A binder at this site has to cover exposed hydrophobic side chains while also satisfying the polar groups mixed in among them. The target is a FeoA-like domain protein from Mucispirillum, a family associated with ferrous iron transport. Its surface here combines a short helix, a serine-rich strand edge and the neighbouring loops.

Target sequence: MKLSDAVANNTYIISSLSCDNHSDTLRISALGFIPGSKIKLLQSSPYKICVIGSGKIAISDNMADMINVEK

Starting nanobody (VHH): QVQLQQSGGGLVQAGGSLRLSCAASGRTSSIDFVGWFRQAPGKEREFVGGISLSEGDETYADSVRGRFTISRDDAKATVYLQMNSLKPEDTAVYYCATDKKTRRRGVNEYTFIWGQGTQVTVSS

Numbering runs sequentially along each chain, without an antibody scheme. All structures and outcomes here are computed, with each change judged from a predicted interface and nothing measured.

In the starting model, the nanobody's Asp99 in CDR3 hydrogen-bonds to His22 and Thr25 on the target helix, and Glu55 in CDR2 to the target's Ser23. Tyr110 of CDR3 pairs its backbone with the target's Leu17, while Phe112 lies against the target's Thr25, Ser29, Ile34 and Pro35. CDR1 meets the helix through Asp32 and Phe33, and framework residues Phe37, Phe47 and Trp114 cover the target's Leu26, Ser29, Ala30 and Ile34. Each trial alters the best design so far, called the reference, and all swaps are in the nanobody.

Trial 1, Gly50Leu + Asp57Asn + Val107Tyr + Phe112Tyr, is flagged as probably far looser than the reference. The variant cannot be placed confidently, so its new contacts are unknown. The first three positions only graze the target, whereas Phe112 is well engaged. A hydroxyl may be unwelcome near the target's Ile34 and Pro35, but any of the swaps could be responsible.

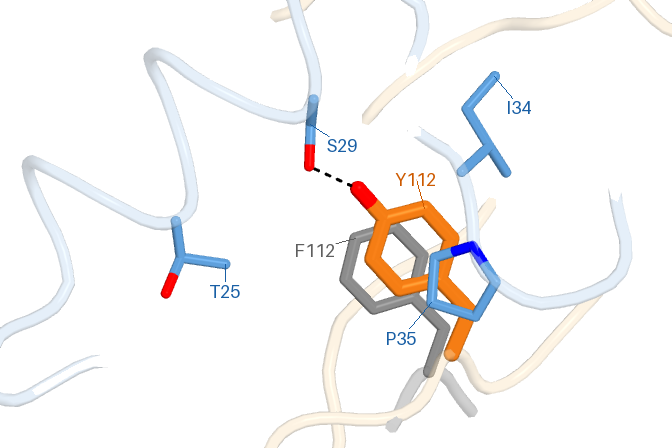
Phe112Tyr beside target Thr25, Ser29, Ile34 and Pro35, with the old side chain gray, the new one orange and target residues blue. The close-ups each come from a single predicted structure, whose polar contacts are dashed; the text follows the consensus of the predictions, so the two can differ.

In trial 2, Asp57Glu + Tyr110Met + Phe112Leu renders the binder much less potent in prediction. No reliable complex emerges. Both CDR3 swaps replace a flat ring with an aliphatic chain, one against the target's Cys19 and the other against its Thr25 and Pro35. Lost ring packing is a plausible cause, though Asp57Glu is not ruled out.

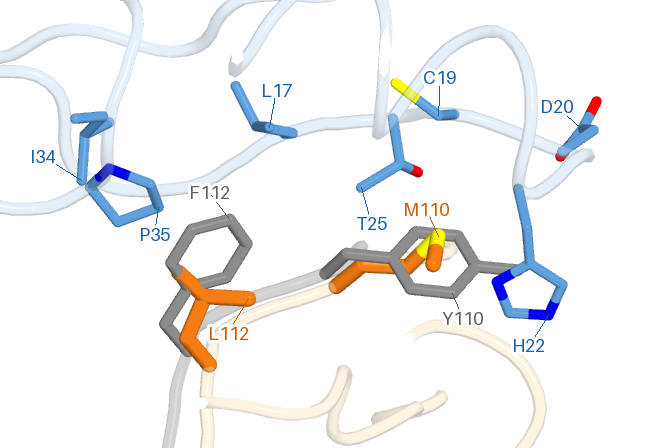
Tyr110Met and Phe112Leu with target Leu17, Cys19, Thr25, Ile34 and Pro35.

Trial 3 tests Glu109Ile, and engagement with the target likely remains steady. The CDR3 glutamate only brushes the target strand and Asn68, while isoleucine settles against the target's Ser18. The binder's Tyr110 gains contact with target His22, but Thr111 leaves target Ser16 and Phe112 leaves target Ile34. These shifts appear to cancel, and the swap is not kept.

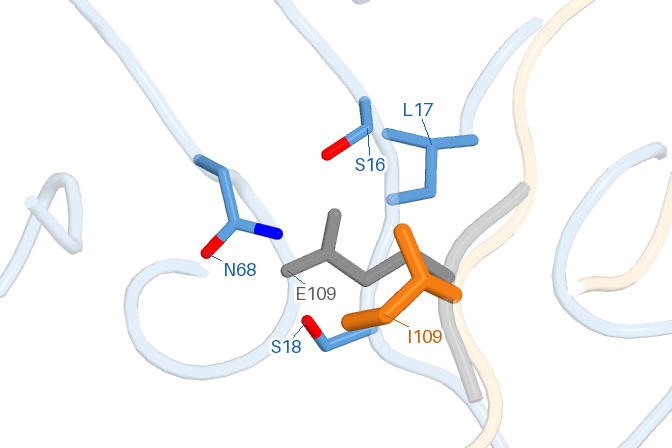
Glu109Ile near target Ser16, Leu17, Ser18 and Asn68.

Trial 4, Thr111Leu, is flagged as probably much looser. Threonine rests on the target's Ser16, and with leucine the binding mode becomes uncertain. Threonine is small and branches at its beta carbon, which suits an extended backbone. Leucine may be too long here, or may support that shape less well between the binder's Tyr110 and Phe112.

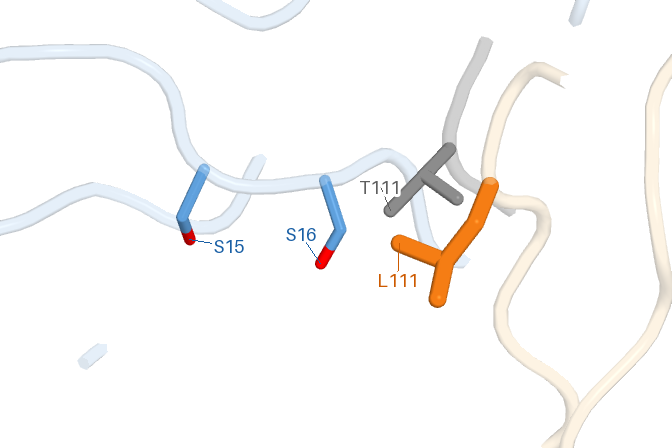
Thr111Leu next to target Ser15 and Ser16.

In trial 5, Thr59Val + Glu109Leu + Tyr110Asn leaves the binder far less potent by prediction, with no dependable pose. Thr59 in CDR2 is peripheral, and position 109 has already tolerated a hydrophobic residue. Suspicion therefore falls on Tyr110Asn, which puts a small amide where a ring covered the target's Cys19, although that swap is not isolated.

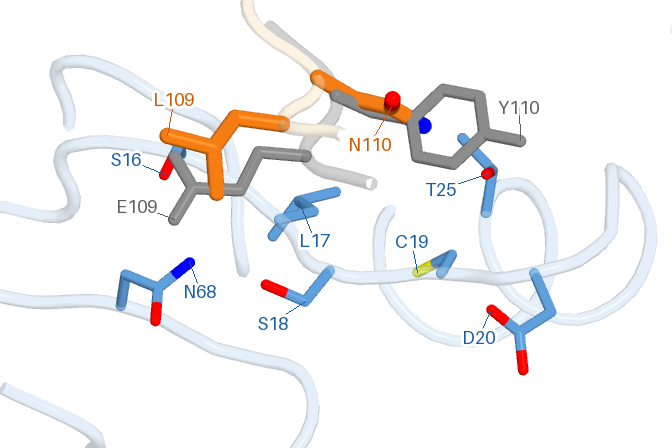
Tyr110Asn and Glu109Leu along target Ser16, Leu17, Ser18 and Cys19.

Trial 6 combines Phe33His + Thr59Asp + Asn108Arg + Tyr110Phe, and engagement likely fades sharply. The prediction settles on no clear arrangement. The binder's Phe33, which lay on target Thr25 and Leu26, becomes more polar, and charges arrive near the target's Leu26 and its strand edge. Tyr110Phe removes only a hydroxyl, but the separate effects cannot be read.

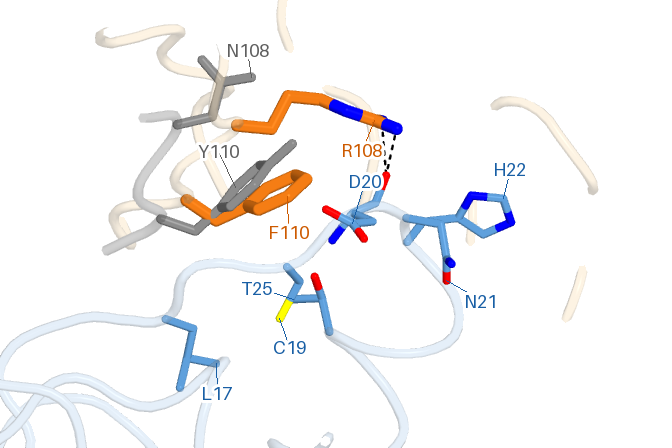
Tyr110Phe and Asn108Arg near target Leu17, Cys19, Asp20 and His22.

Trial 7, Ile51Asp + Asp57Lys + Asn108Leu, is flagged as probably far looser and yields no trustworthy complex. All three original residues make only glancing contact, so lost contacts do not explain the result. Ile51 normally points into a nanobody's core, where an aspartate could disturb the fold beneath CDR2.

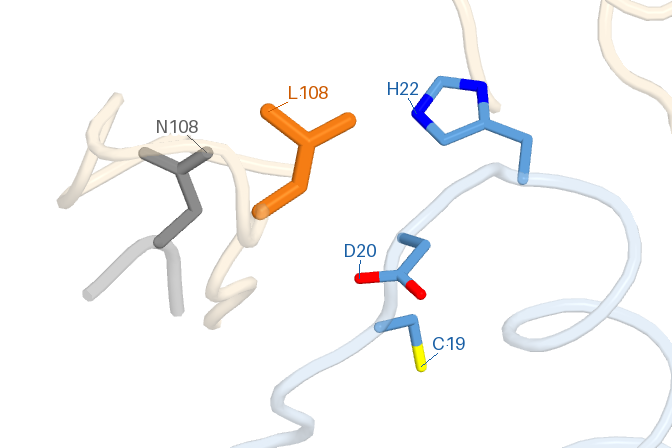
Asn108Leu facing target Cys19, Asp20 and His22.

In trial 8, Asp99Asn + Tyr110Arg + Phe112Pro renders the binder much less potent in the model, and its position is left unresolved. The residue that hydrogen-bonds to the target's His22 and Thr25 loses its charge, and both CDR3 rings at the interface are replaced. Proline also restricts the backbone close to the pairing with target Leu17. Any of these could be costly.

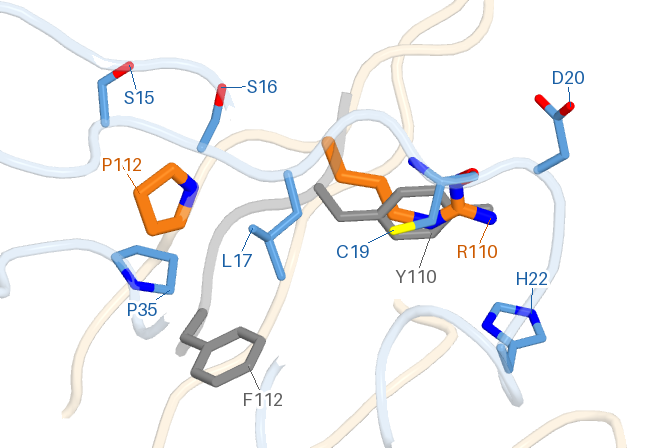
Tyr110Arg and Phe112Pro with target Leu17, Cys19, His22 and Pro35.

Trial 9 makes Thr59Tyr + Asp99Glu + Asn108Tyr, and engagement likely fades, plainly though less steeply. Again there is no reliable placement. Glutamate keeps the charge but reaches farther, which may spoil the hydrogen bonds to the target's His22 and Thr25. The two tyrosines also add bulk at the margins.

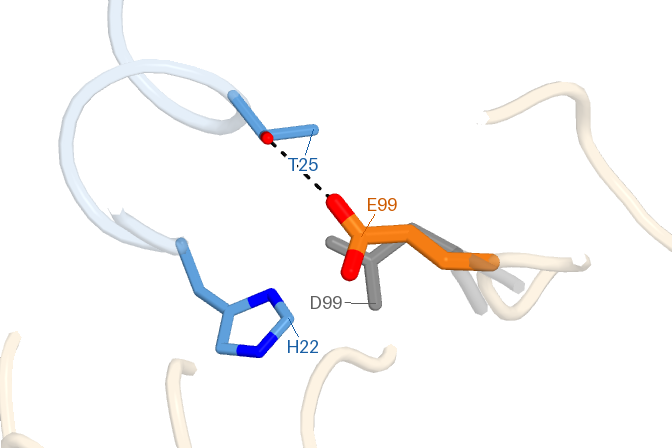
Asp99Glu beside target His22 and Thr25.

Trial 10, Phe33Thr + Ser52Ile + Val107Thr + Tyr110Phe, is flagged as probably tighter and becomes the reference. Phe110 keeps the backbone pairing with target Leu17 and the contact with Cys19, and now also lies against target His22 and Thr25. Without its hydroxyl, the ring may fit better between strand and helix. Thr33 still covers target Leu26 while trading Thr25 for His22, Ile52 in CDR2 rests on target Ser23, and Thr107 makes no lasting contact.

The binder's Asn108 and Thr111 also gain hydrogen bonds to the target backbone at Asp20 and Ser15, and Glu109 takes over from Thr111 against target Ser16. The binder's Phe47 and Phe112 let go of target Leu26 and Ile34, respectively. Credit belongs to the whole set, since Tyr110Phe fared poorly in different company in trial 6.

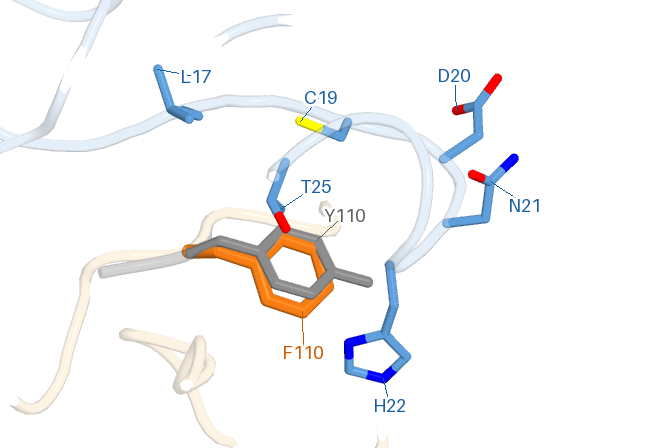
Tyr110Phe among target Leu17, Cys19, His22 and Thr25.

In trial 11, Asp32Leu + Asn108Tyr + Phe110Gln + Phe112Leu makes the binder far less potent by prediction, with no convincing pose. Both phenylalanines go, along with the asparagine that hydrogen-bonded to the backbone of target Asp20 and the aspartate that touched target His22. Too much changes to single out a cause.

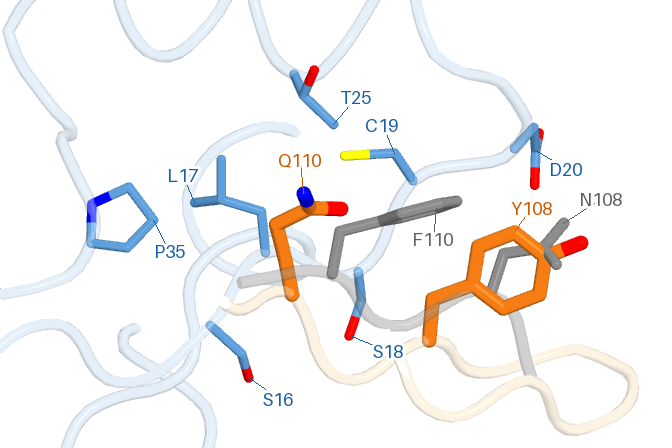
Asn108Tyr and Phe110Gln, laid onto the earlier design's pose, with target Leu17, Cys19, Asp20 and Thr25.

Trial 12 tests Phe110Leu alone, and engagement likely falls away steeply. The complex is no longer well defined, although leucine is hydrophobic and offers the same backbone groups to the target's Leu17. The inference is that this position needs the reach and flat face of a ring to span target Cys19, His22 and Thr25.

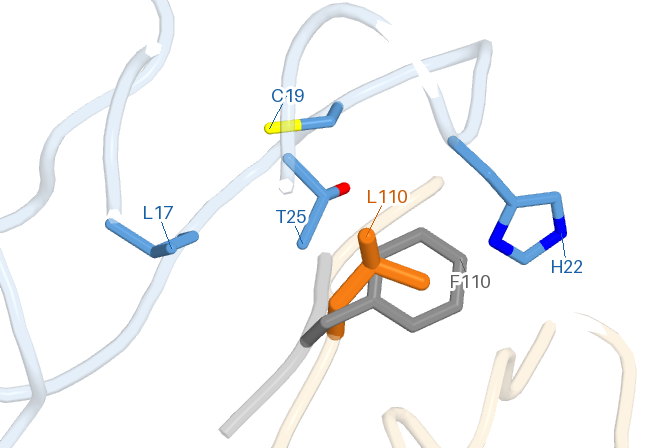
Phe110Leu with target Leu17, Cys19, His22 and Thr25.

Trial 13, Thr33Gly + Phe110Ile + Phe112Tyr, is flagged as probably much looser and cannot be positioned with confidence. Another aliphatic residue at 110 fits the previous result. However, glycine also removes the side chain covering target His22 and Leu26, and tyrosine brings a hydroxyl to the ring lying on target Ser29 and Pro35.

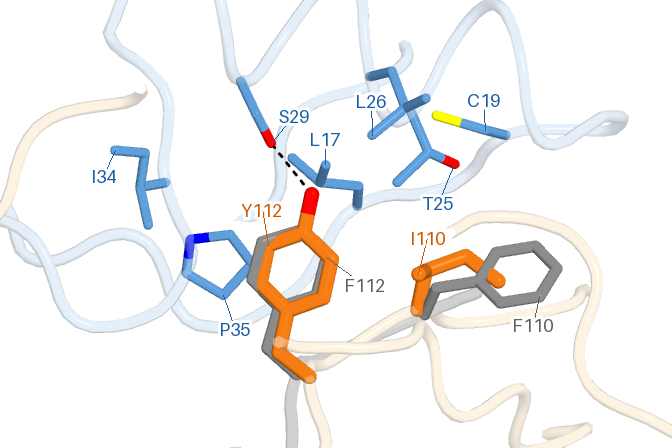
Phe110Ile and Phe112Tyr near target Cys19, Thr25, Ser29 and Pro35.

In trial 14, Gly50Met renders the binder much less potent in prediction. Here the new contacts can be seen: methionine, at the base of CDR2, presses on the target's Leu26, which glycine only skimmed. The binder's Glu109 gains a hydrogen bond to target Asn68, but Thr33 loses target His22 and Asn108 loses its bond to the backbone of target Asp20. The added bulk probably displaces the helix, so an apparent gap is not necessarily worth filling.

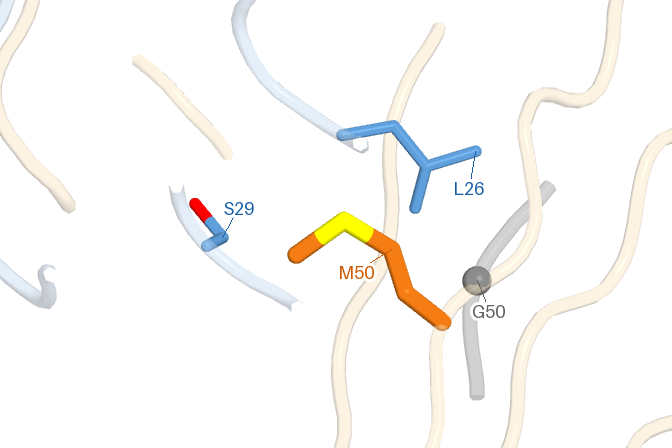
Gly50Met beside target Leu26 and Ser29.

Trial 15 brings Glu55Asp + Glu109Ile + Thr111Val, and engagement likely intensifies, making this the new reference. Position 55 has no steady target contact by now, with either acid. Ile109 and Val111 give up hydrogen bonds to target Ser16 and the Ser15 backbone, and only brush the strand. Meanwhile the binder's Phe110 extends onto target Asp20 and Asn21, and Phe112 exchanges target Ser29 for Leu17.

The beta-branched pair may hold CDR3 in a shape that seats those rings better. Valine matches threonine's size, which could explain why it is tolerated where leucine was not. Glu109Ile alone was neutral on the starting design, so no individual swap can claim the gain.

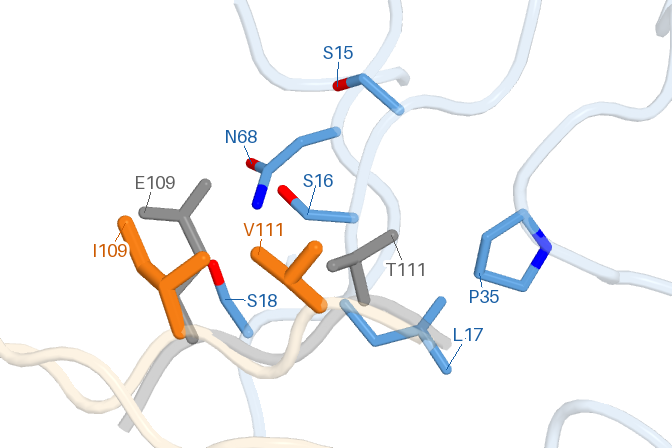
Glu109Ile and Thr111Val along target Ser15, Ser16, Leu17 and Ser18.

Trial 16, Lys101Ile, is flagged as probably indistinguishable from the reference. The CDR3 lysine merely grazes the target's His22, and isoleucine finds no stable contact. This side chain seems to contribute little, and the swap is not kept.

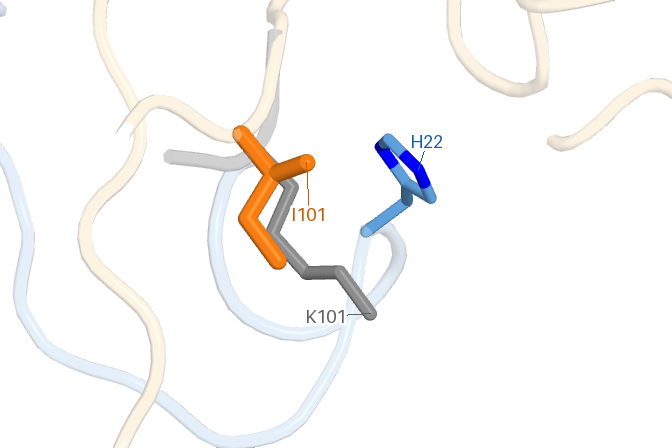
Lys101Ile near target His22.

In trial 17, Gly50Phe + Ile51Phe + Ile109Trp + Phe112Leu leaves the binder far less potent in the model, without a credible pose. Large rings replace residues that hardly reach the target, while the ring lying on target Leu17, Thr25 and Pro35 is removed. Given trial 14, crowding at position 50 may be enough to account for this.

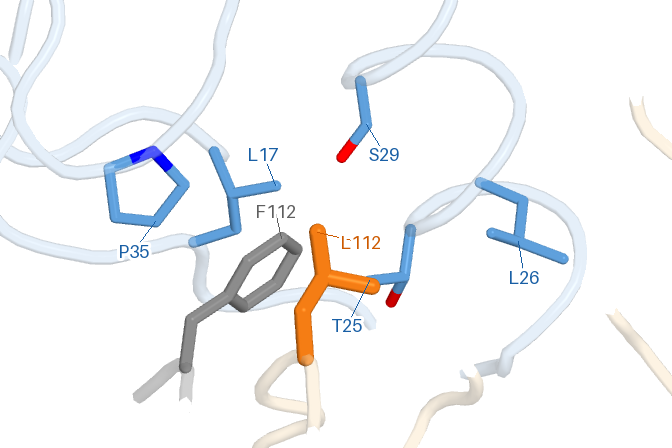
Phe112Leu with target Leu17, Thr25, Leu26 and Pro35.

Trial 18 tests Asp32His, and engagement likely intensifies, so the variant becomes the reference. Both the old and the new CDR1 residue lie against the target's His22. An imidazole may offer a broader face to that ring and be cheaper to desolvate than a carboxylate, though the unchanged contact partner does not settle the reason.

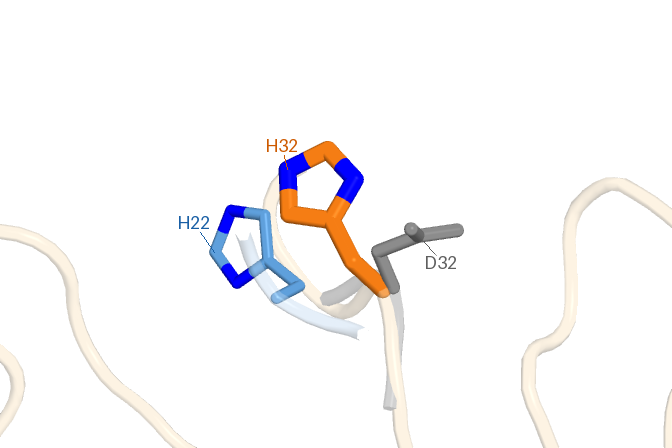
Asp32His against target His22.

The best design overall carries the swaps of trials 10, 15 and 18: Asp32His + Phe33Thr + Ser52Ile + Glu55Asp + Val107Thr + Glu109Ile + Tyr110Phe + Thr111Val. It has a confidently modelled interface and is predicted to bind far better than the start.

Final sequence: QVQLQQSGGGLVQAGGSLRLSCAASGRTSSIHTVGWFRQAPGKEREFVGGIILSDGDETYADSVRGRFTISRDDAKATVYLQMNSLKPEDTAVYYCATDKKTRRRGTNIFVFIWGQGTQVTVSS

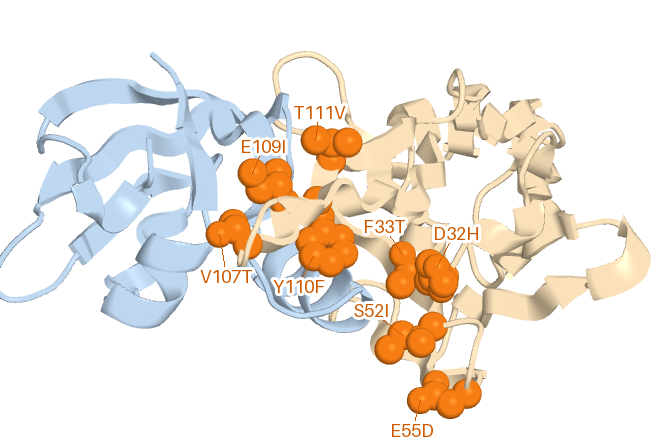
The final complex, with the target pale blue, the binder pale orange and side chains that differ from the start as orange spheres.

The predictions favor a binder that surrounds the target's His22 and Thr25 while pairing with the backbone of its Leu17. Binder position 110 does both and wants an aromatic ring, with phenylalanine in the best design and even leucine a poor substitute. Histidine is favored over aspartate at 32, against target His22. Asp99 supplies hydrogen bonds to the helix, and Phe112 covers target Thr25 and Pro35. Both are worth keeping, although they were replaced only alongside other swaps.

Around that core, the models favor threonine at binder position 33 on target His22 and Leu26, isoleucine at 52 on target Ser23, and compact beta-branched residues at 109 and 111, all on evidence from combined swaps. Framework Phe37, Phe47 and Trp114 cover the target's Ser29, Ala30 and Ile34, and framework Glu44 hydrogen-bonds to the backbone of target Lys38, but none of these was varied. The predictions argue most clearly against bulk at binder position 50, leucine at 111 and loss of the ring at 110.